Redesigning an antibody Fv against Kingella arsenate reductase

The target is arsenate reductase from Kingella: MMILYHNPQCSKSRQALQWLQENGFNPHIRLYLREPLSANEIQEIAQKLGIPSLRDMMRTQDAAYQEQNLAQASEETLQAALLANAKLLERPILLTQHKAAIGRPLDNIIALVQAA

The starting Fv, with heavy chain (HC) and light chain (LC) each numbered sequentially: VH: EVKLHQSGAELVNPGASVKISCKAPGYTFTDDEMEWVKQRPGHGLEWIGEIDPEDGATNYNEKFKDKATFTADTSSNTAYMQLSSLTSDDSAVYYCAKFSSGYWGQGTTVTVSS VL: DIELTQSPSSMYASLGERVTITCKASQDINGILNWFQQKPGKSPKTLIYHATNLADGVPSRFSGSGSGQDYSLIISSLEFEDMGIYYCLQNYLLPLTFGGGTKLELK

Here is the predicted structure of the unmutated complex.
Amino acid sequence: MMILYHNPQCSKSRQALQWLQENGFNPHIRLYLREPLSANEIQEIAQKLGIPSLRDMMRTQDAAYQEQNLAQASEETLQAALLANAKLLERPILLTQHKAAIGRPLDNIIALVQAA
Amino acid sequence: EVKLHQSGAELVNPGASVKISCKAPGYTFTDDEMEWVKQRPGHGLEWIGEIDPEDGATNYNEKFKDKATFTADTSSNTAYMQLSSLTSDDSAVYYCAKFSSGYWGQGTTVTVSS
Amino acid sequence: DIELTQSPSSMYASLGERVTITCKASQDINGILNWFQQKPGKSPKTLIYHATNLADGVPSRFSGSGSGQDYSLIISSLEFEDMGIYYCLQNYLLPLTFGGGTKLELK
């Protein structure tokens, strides 16, 4: 099981998909901006990333993140923000059966697939 | 209506360089990549490449990697494309675009004199 | 590189007709395809993104469909203002590539 949380308009997300395909992987492509995230997906991504806060999988430089004052927000508020606005999700994210990686840099994704 | 504003038409000699600017609204400049597109009569649209304004990372179409150089200046919300060693094949209309927002510049005509 | 083949290269149609323009990719592009319209002397305008999603401000007579390698742009009832050239673009893999265009003219 291999799922790429992908934004086709993002150069780094495209680079990750390109690398995966060139190296013989065929991930399921999750277009999270077309079909927004569920609460279960958000929690699964966070758990597989092994992060202490949803903040670590968010685009903290995004205007919406700053305007909503999410740097000081509770985890409940962060989850609500991601549910309401999927563009706040950092991308790309590769999800496997047990682990995930944010492809910033791409090396994180490379390391994930090589350890599998 | 918000759209991308490009610099004006250029008439240049063969072998010269030109630098085309593309100014975006500040609230959208770093949201997604700036794309650059070439259009010649009879050749349709060609993707030249892109730049991520947030960190300056680029992807070039191999066809244009020795022709085009992209930069971005977040303080002025402006992206630039420099075309070097111009020949008649470089005479075209050049567009900047942000595909996710659907914004396109008005185009910049470059004419390389014969 | 992923090649996009548009059909037809040009066509004539009457006002009120249903128009279908196709874009065939040389490989599966997972629905990651956009449609643009370019009127004479103007810059391109985004019509459809992600194969089926109508861009803001685009009339509802435009729609997109398709999956895998085969995609279509549909104008349900042609209007005079719809004359121009239509392009598909894949942004699935680098380099990004456009179709060759379809010129739509009034009969």
């Amino acid at each position: 099981m291999m799922i790429l949380y992908h934004n086709p308009q993002c150069s780094k997300s495209r680079q990750a998909l390109q690398w995966l395909q060139e190296n013989g992987f065929n991930p399921h492509i999750r277009l999270y901006l077309r079909e927004p995230l569920s609460a279960n997906e958000i929690q699964e991504i966070a758990q597989k990333l092994g992060i202490p806060s949803l903040r670590d999988m968010m685009r903290t430089q995004d205007a919406a993140y700053q305007e909503q004052n999410l740097a000081q927000a509770s985890e409940e508020t962060l989850q609500a923000a991601l549910l309401a606005n999927a563009k706040l999700l950092e991308r790309p994210i590769l999800l496997t059966q047990h682990k995930a990686a944010i492809g910033r840099p791409l090396d994180n994704i490379i390391a994930l697939v090589q350890a599998a | 209506e918000v759209k991308l504003h490009q610099s004006g038409a250029e008439l240049v000699n063969p072998g010269a360089s030109v630098k085309i600017s593309c100014k975006a609204p500040g609230y959208t400049f770093t949201d997604d990549e700036m794309e650059w597109v070439k259009q010649r009569p009879g050749h349709g649209l060609e993707w030249i490449g892109e730049i991520d304004p947030e960190d300056g990372a680029t992807n070039y179409n191999e066809k244009f990697k020795d022709k085009a150089t992209f930069t971005a200046d977040t303080s002025s919300n402006t992206a630039y494309m420099q075309l070097s060693s111009l020949t008649s094949d470089d005479s075209a209309v050049y567009y900047c675009a942000k595909f996710s927002s659907g914004y396109w510049g008005q185009g910049t005509t470059v004419t390389v004199s014969s | 590189d992923i090649e996009l083949t548009q059909s037809p290269s040009s066509m004539y149609a009457s006002l009120g007709e249903r128009v279908t323009i196709t874009c065939k990719a040389s490989q599966d592009i997972n629905g990651i395809l956009n449609w643009f319209q370019q009127k004479p002397g103007k810059s391109p305008k985004t019509l459809i993104y992600h194969a089926t999603n109508l861009a803001d401000g685009v009339p509802s007579r435009f729609s997109g469909s398709g999956s895998g390698q085969d995609y279509s742009l549909i104008i349900s009832s042609l209007e005079f203002e719809d004359m121009g050239i239509y392009y598909c673009l894949q942004n699935y893999l680098l380099p990004l590539t456009f179709g060759g265009g379809t010129k739509l003219e009034l009969k």

Every structure and binding outcome here comes from computational prediction, and none has been measured.

Round 1. We begin with HC Asp52Asn and LC Leu96Ile. HC Asp52, in CDR-H2, forms a salt bridge with target Lys12, and LC Leu96, in CDR-L3, packs against target Arg14. Flag on this pair: a large predicted loss of affinity. The variant cannot be placed on the target with any confidence, so we have no new contacts to inspect. Asparagine removes the charge facing the lysine, and isoleucine moves a branch closer to the backbone. Either could be responsible. The starting design remains the incumbent, our best so far.

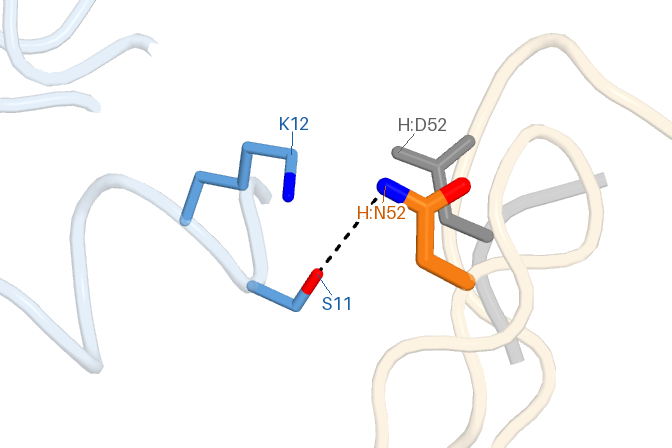
HC Asp52Asn with target Ser11 and Lys12; in the close-ups, the old side chain is gray, the new one orange and the target's residues blue. Here and below, any dashes link polar atoms that lie close in one sampled model; some don't hold up in repeat predictions, and the text doesn't count them.

Round 2. Next comes LC Asn30Glu, in CDR-L1, where the asparagine only grazes target Ile29. As for this substitution, the binder ends up with better predicted binding. The glutamate packs against Ile29, perhaps because its extra methylene gives it the reach. LC His50 and Asn53 also pick up target Leu33 and Arg34 respectively, while LC Leu93 lets go of target Leu17. We carry Glu30 forward in the new incumbent.

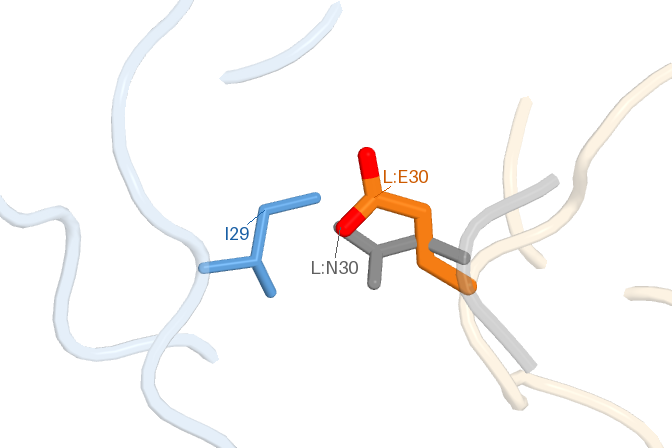
LC Asn30Glu with target Ile29.

Round 3. We stay in CDR-L1 for LC Glu30Gly and LC Ile32Ala. Glu30 rests on target Ile29, and Ile32 on target Pro8 and Leu31. If both substitutions are made, the binder is expected to bind worse. Gly30 merely brushes target Leu31 and Arg34, and Ala32 keeps Pro8 but loses Leu31. Smaller side chains probably leave this hydrophobic patch poorly covered, though we cannot divide the blame between them. The incumbent stands.

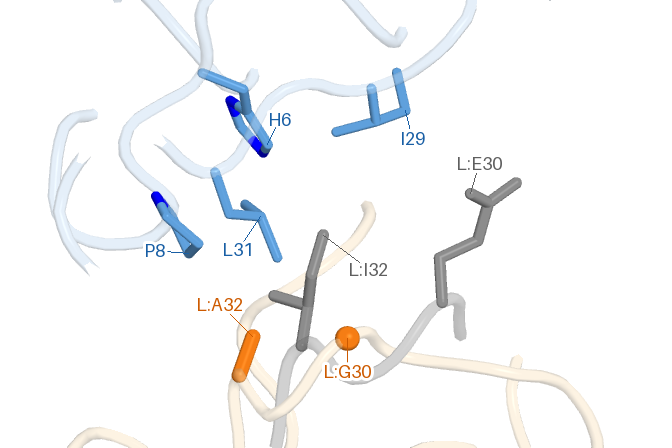
LC Glu30Gly and Ile32Ala with target His6, Pro8, Ile29 and Leu31.

Round 4. Now take HC Ala57Ser, at a CDR-H2 position with no steady contact to the target. Flag on Ala57Ser: probably no change in predicted affinity. The serine makes a hydrogen bond to target Lys12, while LC His50 loses packing and HC Asp31 loses a backbone hydrogen bond. Lys12 already pairs with HC Asp52 and Asp55, so another polar partner may add little. We keep the alanine.

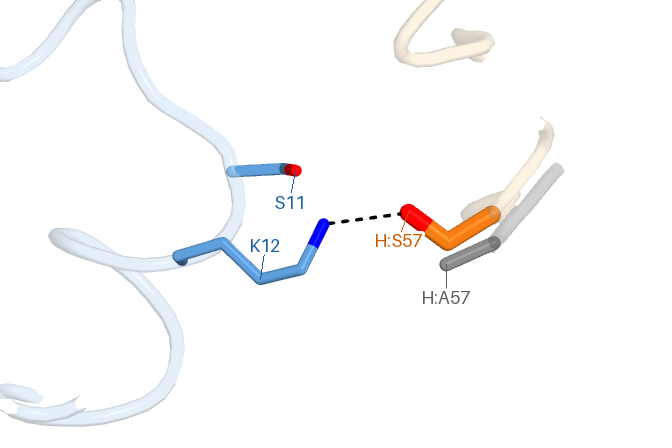
HC Ala57Ser with target Ser11 and Lys12.

Round 5. The substitution here is LC Ile32Tyr, replacing the isoleucine that lies against target Pro8 and Leu31. As for Ile32Tyr, the binder ends up binding worse in the prediction. The tyrosine keeps those partners and adds target Gln9, but the whole pose shifts. Contacts appear around target Ser11 and Arg34, while HC Asp31 loses its backbone hydrogen bonds to target Arg59 and Arg91. The site seems sensitive to shape, and making room for a ring may disturb distant contacts. Ile32 stays.

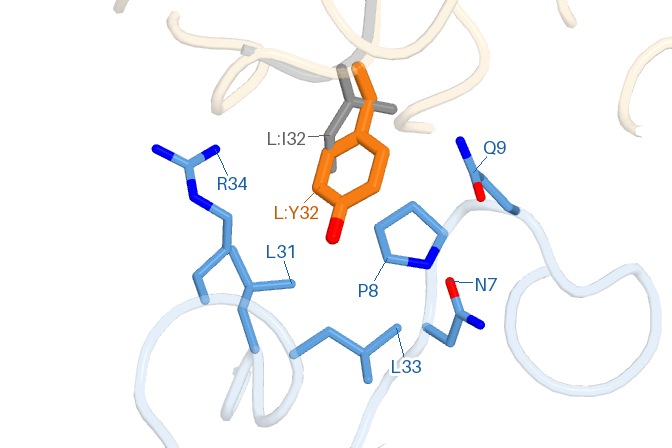
LC Ile32Tyr, with the old binder laid onto the new pose, among target residues including Pro8, Gln9, Leu31 and Arg34.

Round 6. We turn to HC Asp31Gly and LC Tyr92Leu. HC Asp31, in CDR-H1, bonds through its backbone to target Arg59 and Arg91 and forms a salt bridge with target Lys87, though it sits near the like charge of target Asp62. LC Tyr92, in CDR-L3, packs on target Leu17 and hydrogen-bonds to target Gln21. If these substitutions are made, predicted binding is weaker. Gly31 has no steady contact, and Leu92 keeps Leu17 without the bond to Gln21. Relieving the repulsion apparently does not pay for the polar contacts lost at the two sites. Neither is kept.

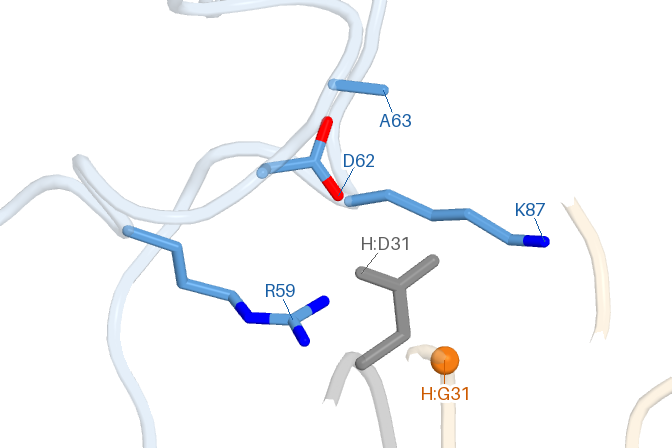
HC Asp31Gly with target Arg59, Asp62, Ala63 and Lys87.

Round 7. Our next pair is HC Phe99Leu, in CDR-H3, and LC Leu93Glu, in CDR-L3. The old residues make only glancing contact, with target Gln9 and Gln21 respectively. Flag on the pair: a predicted loss of affinity. Leu99 still skims Gln9, Glu93 finds no steady partner, and LC His50 and Asn53 lose packing on target Leu33 and Arg34. A charge may be unwelcome near target Leu17, or the phenylalanine may support its loop, but the contacts do not settle it. The incumbent is unchanged.

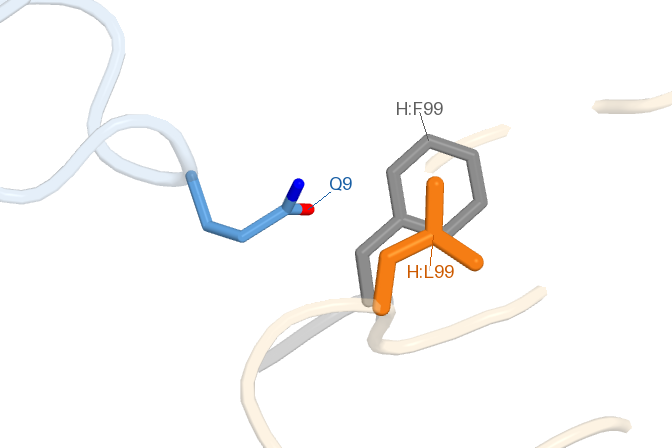
HC Phe99Leu with target Gln9.

Round 8. Consider HC Ser100Leu with LC Ile32Leu. HC Ser100, in CDR-H3, sits against target Gln9, and LC Ile32 covers target Pro8 and Leu31. As for this combination, the binder ends up with weaker modelled binding. Both leucines keep the old partners, and HC Asp32 gains a hydrogen bond to Gln9, yet HC Asp31 again loses its backbone bonds to target Arg59 and Arg91. Extra bulk at one site or different branching at the other may alter how the Fv sits. We keep neither.

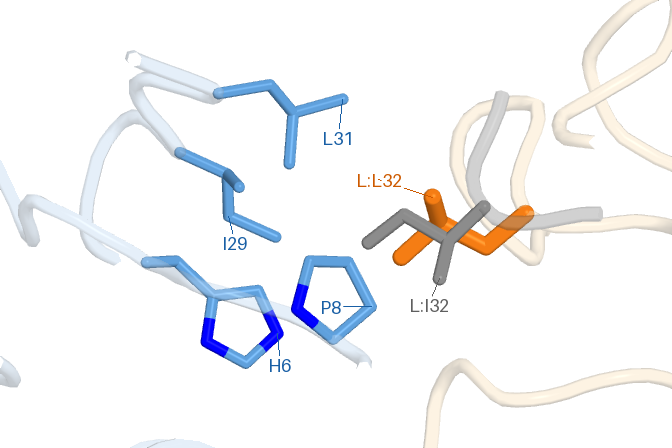
LC Ile32Leu with target His6, Pro8, Ile29 and Leu31.

Round 9. Now we have HC Asn59Thr and LC Asn53Tyr. HC Asn59, in CDR-H2, is just within reach of target Ser11, and LC Asn53, in CDR-L2, packs against target Arg34. If both are made, the binder is predicted to bind better. Thr59 hydrogen-bonds to target Gln15, and Tyr53 keeps the packing on Arg34 while adding a hydrogen bond to its backbone. An aromatic ring offers a broad surface for arginine's long side chain, which may help, but either substitution could supply the gain. Both enter the incumbent.

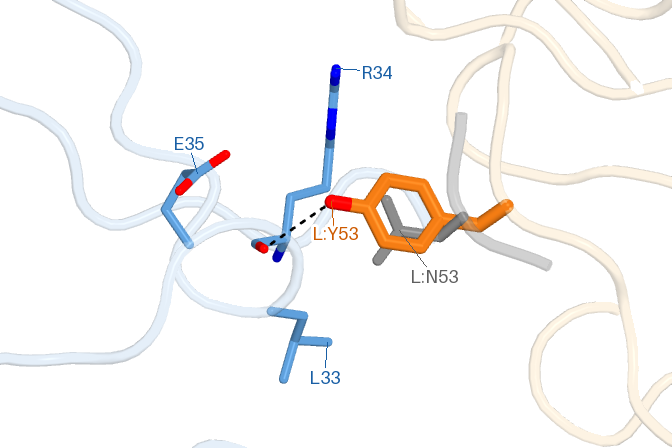
LC Asn53Tyr with target Leu33, Arg34 and Glu35.

Round 10. We try LC Tyr92His. In the incumbent, this tyrosine packs on target Leu17 and Ile29 and hydrogen-bonds to target Gln21. Flag on Tyr92His: a predicted drop in affinity. The histidine makes only faint contact with those residues, and neighboring LC Leu93 loses its packing on target Leu17 and Gln18. Tyrosine seems to offer both hydrophobic surface and a far-reaching hydroxyl, a combination neither histidine nor leucine provides. Tyr92 stays.

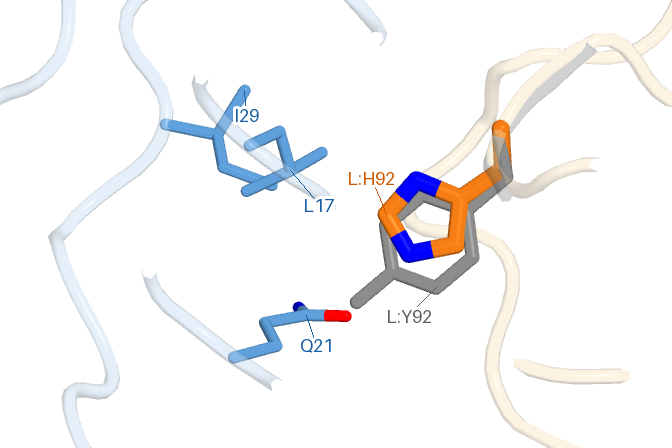
LC Tyr92His with target Leu17, Gln21 and Ile29.

Round 11. Next is LC Asn34Tyr, at the end of CDR-L1, where the asparagine lightly touches target Gln9. As for Asn34Tyr, the binder ends up worse in predicted binding. The tyrosine gets no closer grip on Gln9. LC Asn91 gains contact with target Arg14, and HC Asp31 moves back near the like charge of target Asp62. These changes do not clearly explain the loss, although position 34 typically lies near the junction of the two chains, where a ring might crowd. We keep the asparagine.

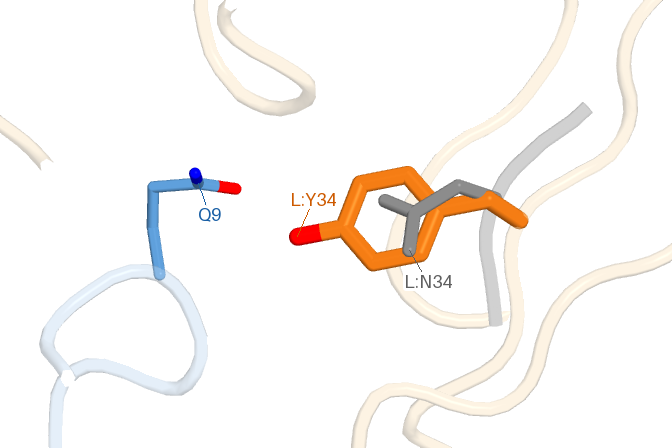
LC Asn34Tyr with target Gln9.

Round 12. We return to CDR-L3 with LC Leu96Ser, replacing the leucine that lies against target Arg14. If this substitution is made, the binder is expected to bind far worse. The serine has no steady target contact, LC Ile32 loses target Leu31, and LC Tyr53 loses its bond to the backbone of target Arg34. Leucine probably supports the arginine's aliphatic stretch with a particular shape. That would also fit round 1, although isoleucine was not tested alone there. Leu96 stays.

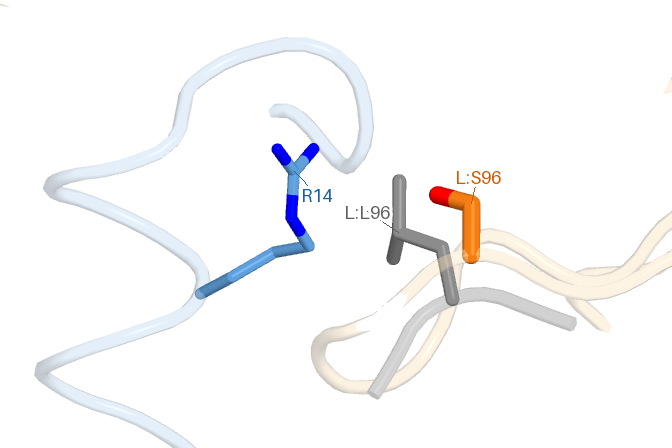
LC Leu96Ser with target Arg14.

Round 13. Here we pair HC Asp55Val with LC Tyr53Glu. HC Asp55, in CDR-H2, forms a salt bridge with target Lys12, while LC Tyr53 packs on target Arg34 and bonds to its backbone. Flag on these substitutions: a large loss of predicted affinity. No reliable pose emerges. Valine cannot pair with the lysine, and glutamate, though opposite in charge to Arg34, gives up the ring and may be repelled by target Glu35. We cannot separate these possibilities, and the incumbent stands.

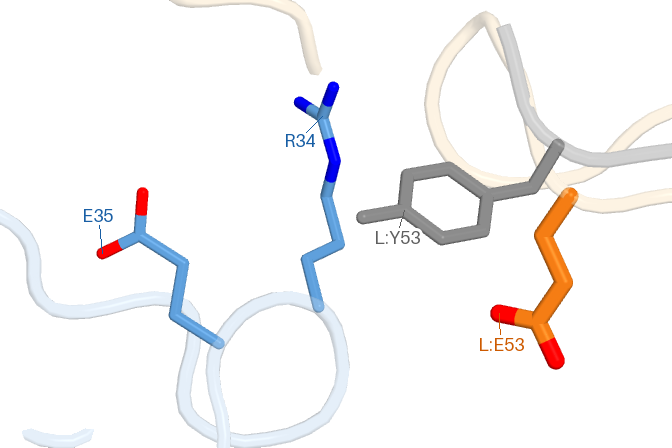
LC Tyr53Glu with target Arg34 and Glu35.

Round 14. Take LC Leu93Ile, where the leucine now packs on target Leu17 and Gln18. As for Leu93Ile, the binder ends up with poorer predicted binding. The isoleucine only brushes target Gln21, and LC Leu94 loses its backbone hydrogen bond to Gln18. Since glutamate also found no hold here, the position seems to need both a nonpolar side chain and leucine's shape to meet the target helix. We keep Leu93.

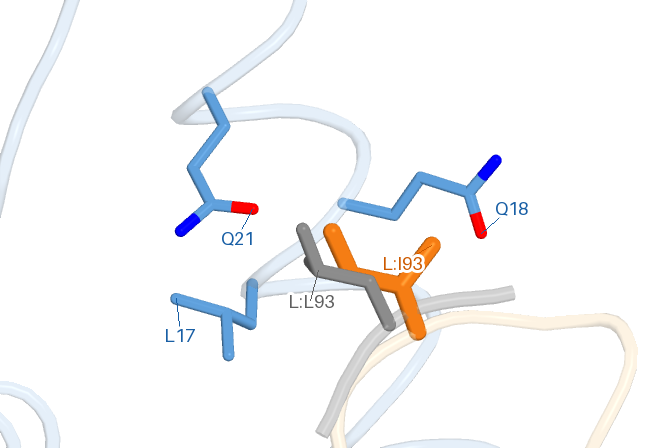
LC Leu93Ile with target Leu17, Gln18 and Gln21.

Round 15. Now come HC Thr59Tyr and LC Asn91Ile. HC Thr59 hydrogen-bonds to target Gln15, and LC Asn91, in CDR-L3, both packs on target Pro8 and bonds to its backbone. If the two are made together, the binder is predicted to bind less well. Tyr59 has no steady contact, and Ile91 packs on target Pro8 and Gln9 without the hydrogen bond. The added packing apparently cannot make up for the polar contacts lost at the two sites. Neither goes forward.

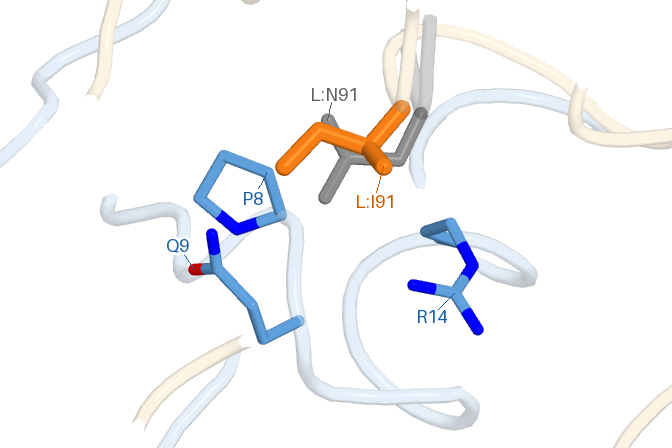
LC Asn91Ile with target Pro8, Gln9 and Arg14.

Round 16. We next combine HC Asp55Asn and LC Asn91Asp. HC Asp55 pairs with target Lys12, and LC Asn91 holds target Pro8 by packing and a hydrogen bond. Flag on this exchange: lower predicted affinity. Asn55 scarcely reaches Lys12, and Asp91 keeps only the packing. The shapes hardly change, which points to chemistry: asparagine lacks the charge for a salt bridge, and aspartate, like isoleucine, has no side-chain donor for proline's carbonyl. Either loss may matter, and the incumbent holds.

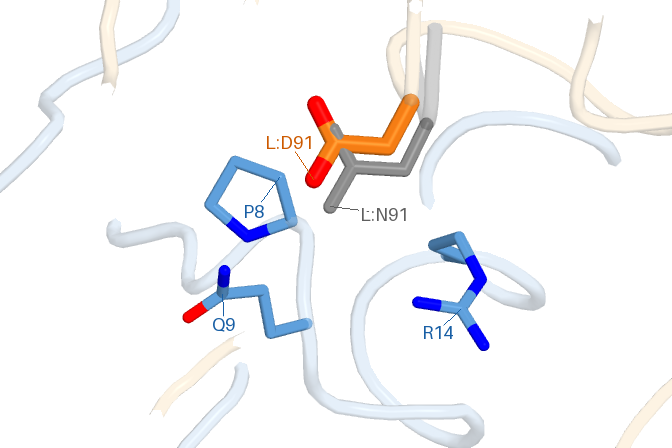
LC Asn91Asp with target Pro8, Gln9 and Arg14.

Round 17. We look at LC Pro95Thr, in CDR-L3, where the proline makes no steady target contact. As for Pro95Thr, the binder ends up binding far better in the prediction. The threonine makes no steady contact either. HC Asp31 regains its salt bridge with target Lys87, along with its proximity to target Asp62, and LC His50 picks up target Leu31. LC Ile32, Tyr53 and Tyr92 each give up a contact. These trades do not explain so large a gain, but removing proline's backbone constraint may let the loop settle better against the target helix. This variant becomes the incumbent.

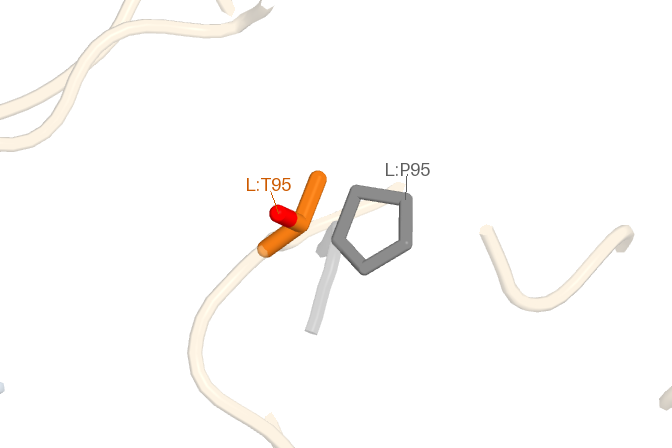
LC Pro95Thr, with no target residue close enough to be drawn.

That brings us to the best design overall, which carries HC Asn59Thr and LC Asn30Glu, Asn53Tyr and Pro95Thr. It is predicted to bind far better than the starting Fv, and its modelled interface is confident.

Its sequence is: VH: EVKLHQSGAELVNPGASVKISCKAPGYTFTDDEMEWVKQRPGHGLEWIGEIDPEDGATTYNEKFKDKATFTADTSSNTAYMQLSSLTSDDSAVYYCAKFSSGYWGQGTTVTVSS VL: DIELTQSPSSMYASLGERVTITCKASQDIEGILNWFQQKPGKSPKTLIYHATYLADGVPSRFSGSGSGQDYSLIISSLEFEDMGIYYCLQNYLLTLTFGGGTKLELK

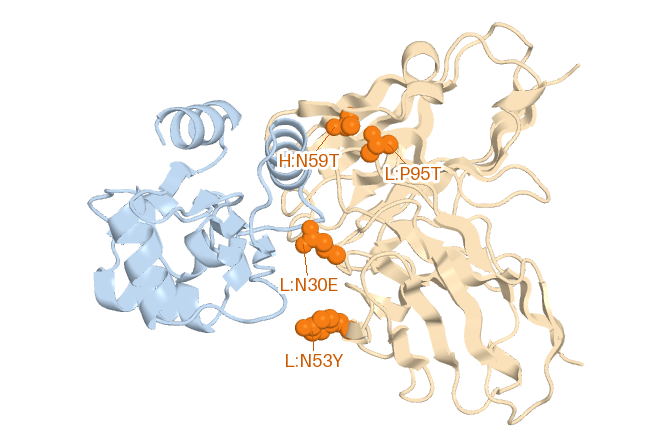
The whole final complex, with the target pale blue, the binder pale orange and the side chains that differ from the start as orange spheres.

So what does this target want? On the heavy chain, the predictions favor acidic side chains facing its basic residues: HC Asp52 and Asp55 at target Lys12, HC Glu50 at target Arg14, and HC Asp31 at target Lys87. HC Glu33 adds hydrogen bonds to target Ser11. The support here comes from modelled contacts and paired substitutions, since none of these acids was changed alone.

On the light chain, they favor closely fitted packing: LC Ile32 on target Pro8, LC Leu93 on target Leu17 and Gln18, and especially LC Leu96 on target Arg14. LC Tyr92 suits target Leu17 and Gln21, LC Tyr53 offers a ring to target Arg34, and LC Asn91 supplies a donor for the backbone of target Pro8. They also favor threonine over proline at LC 95, away from direct contact. LC Glu30 and HC Thr59 arrived with predicted gains, though neither is a steady contact in the final model.

The predictions argue against neutralizing the acids around target Lys12, shrinking LC Leu96 or Tyr92, and putting a bulky ring at LC 32 or 34. Even swapping leucine for isoleucine can cost predicted affinity, and an extra hydrogen bond need not bring any.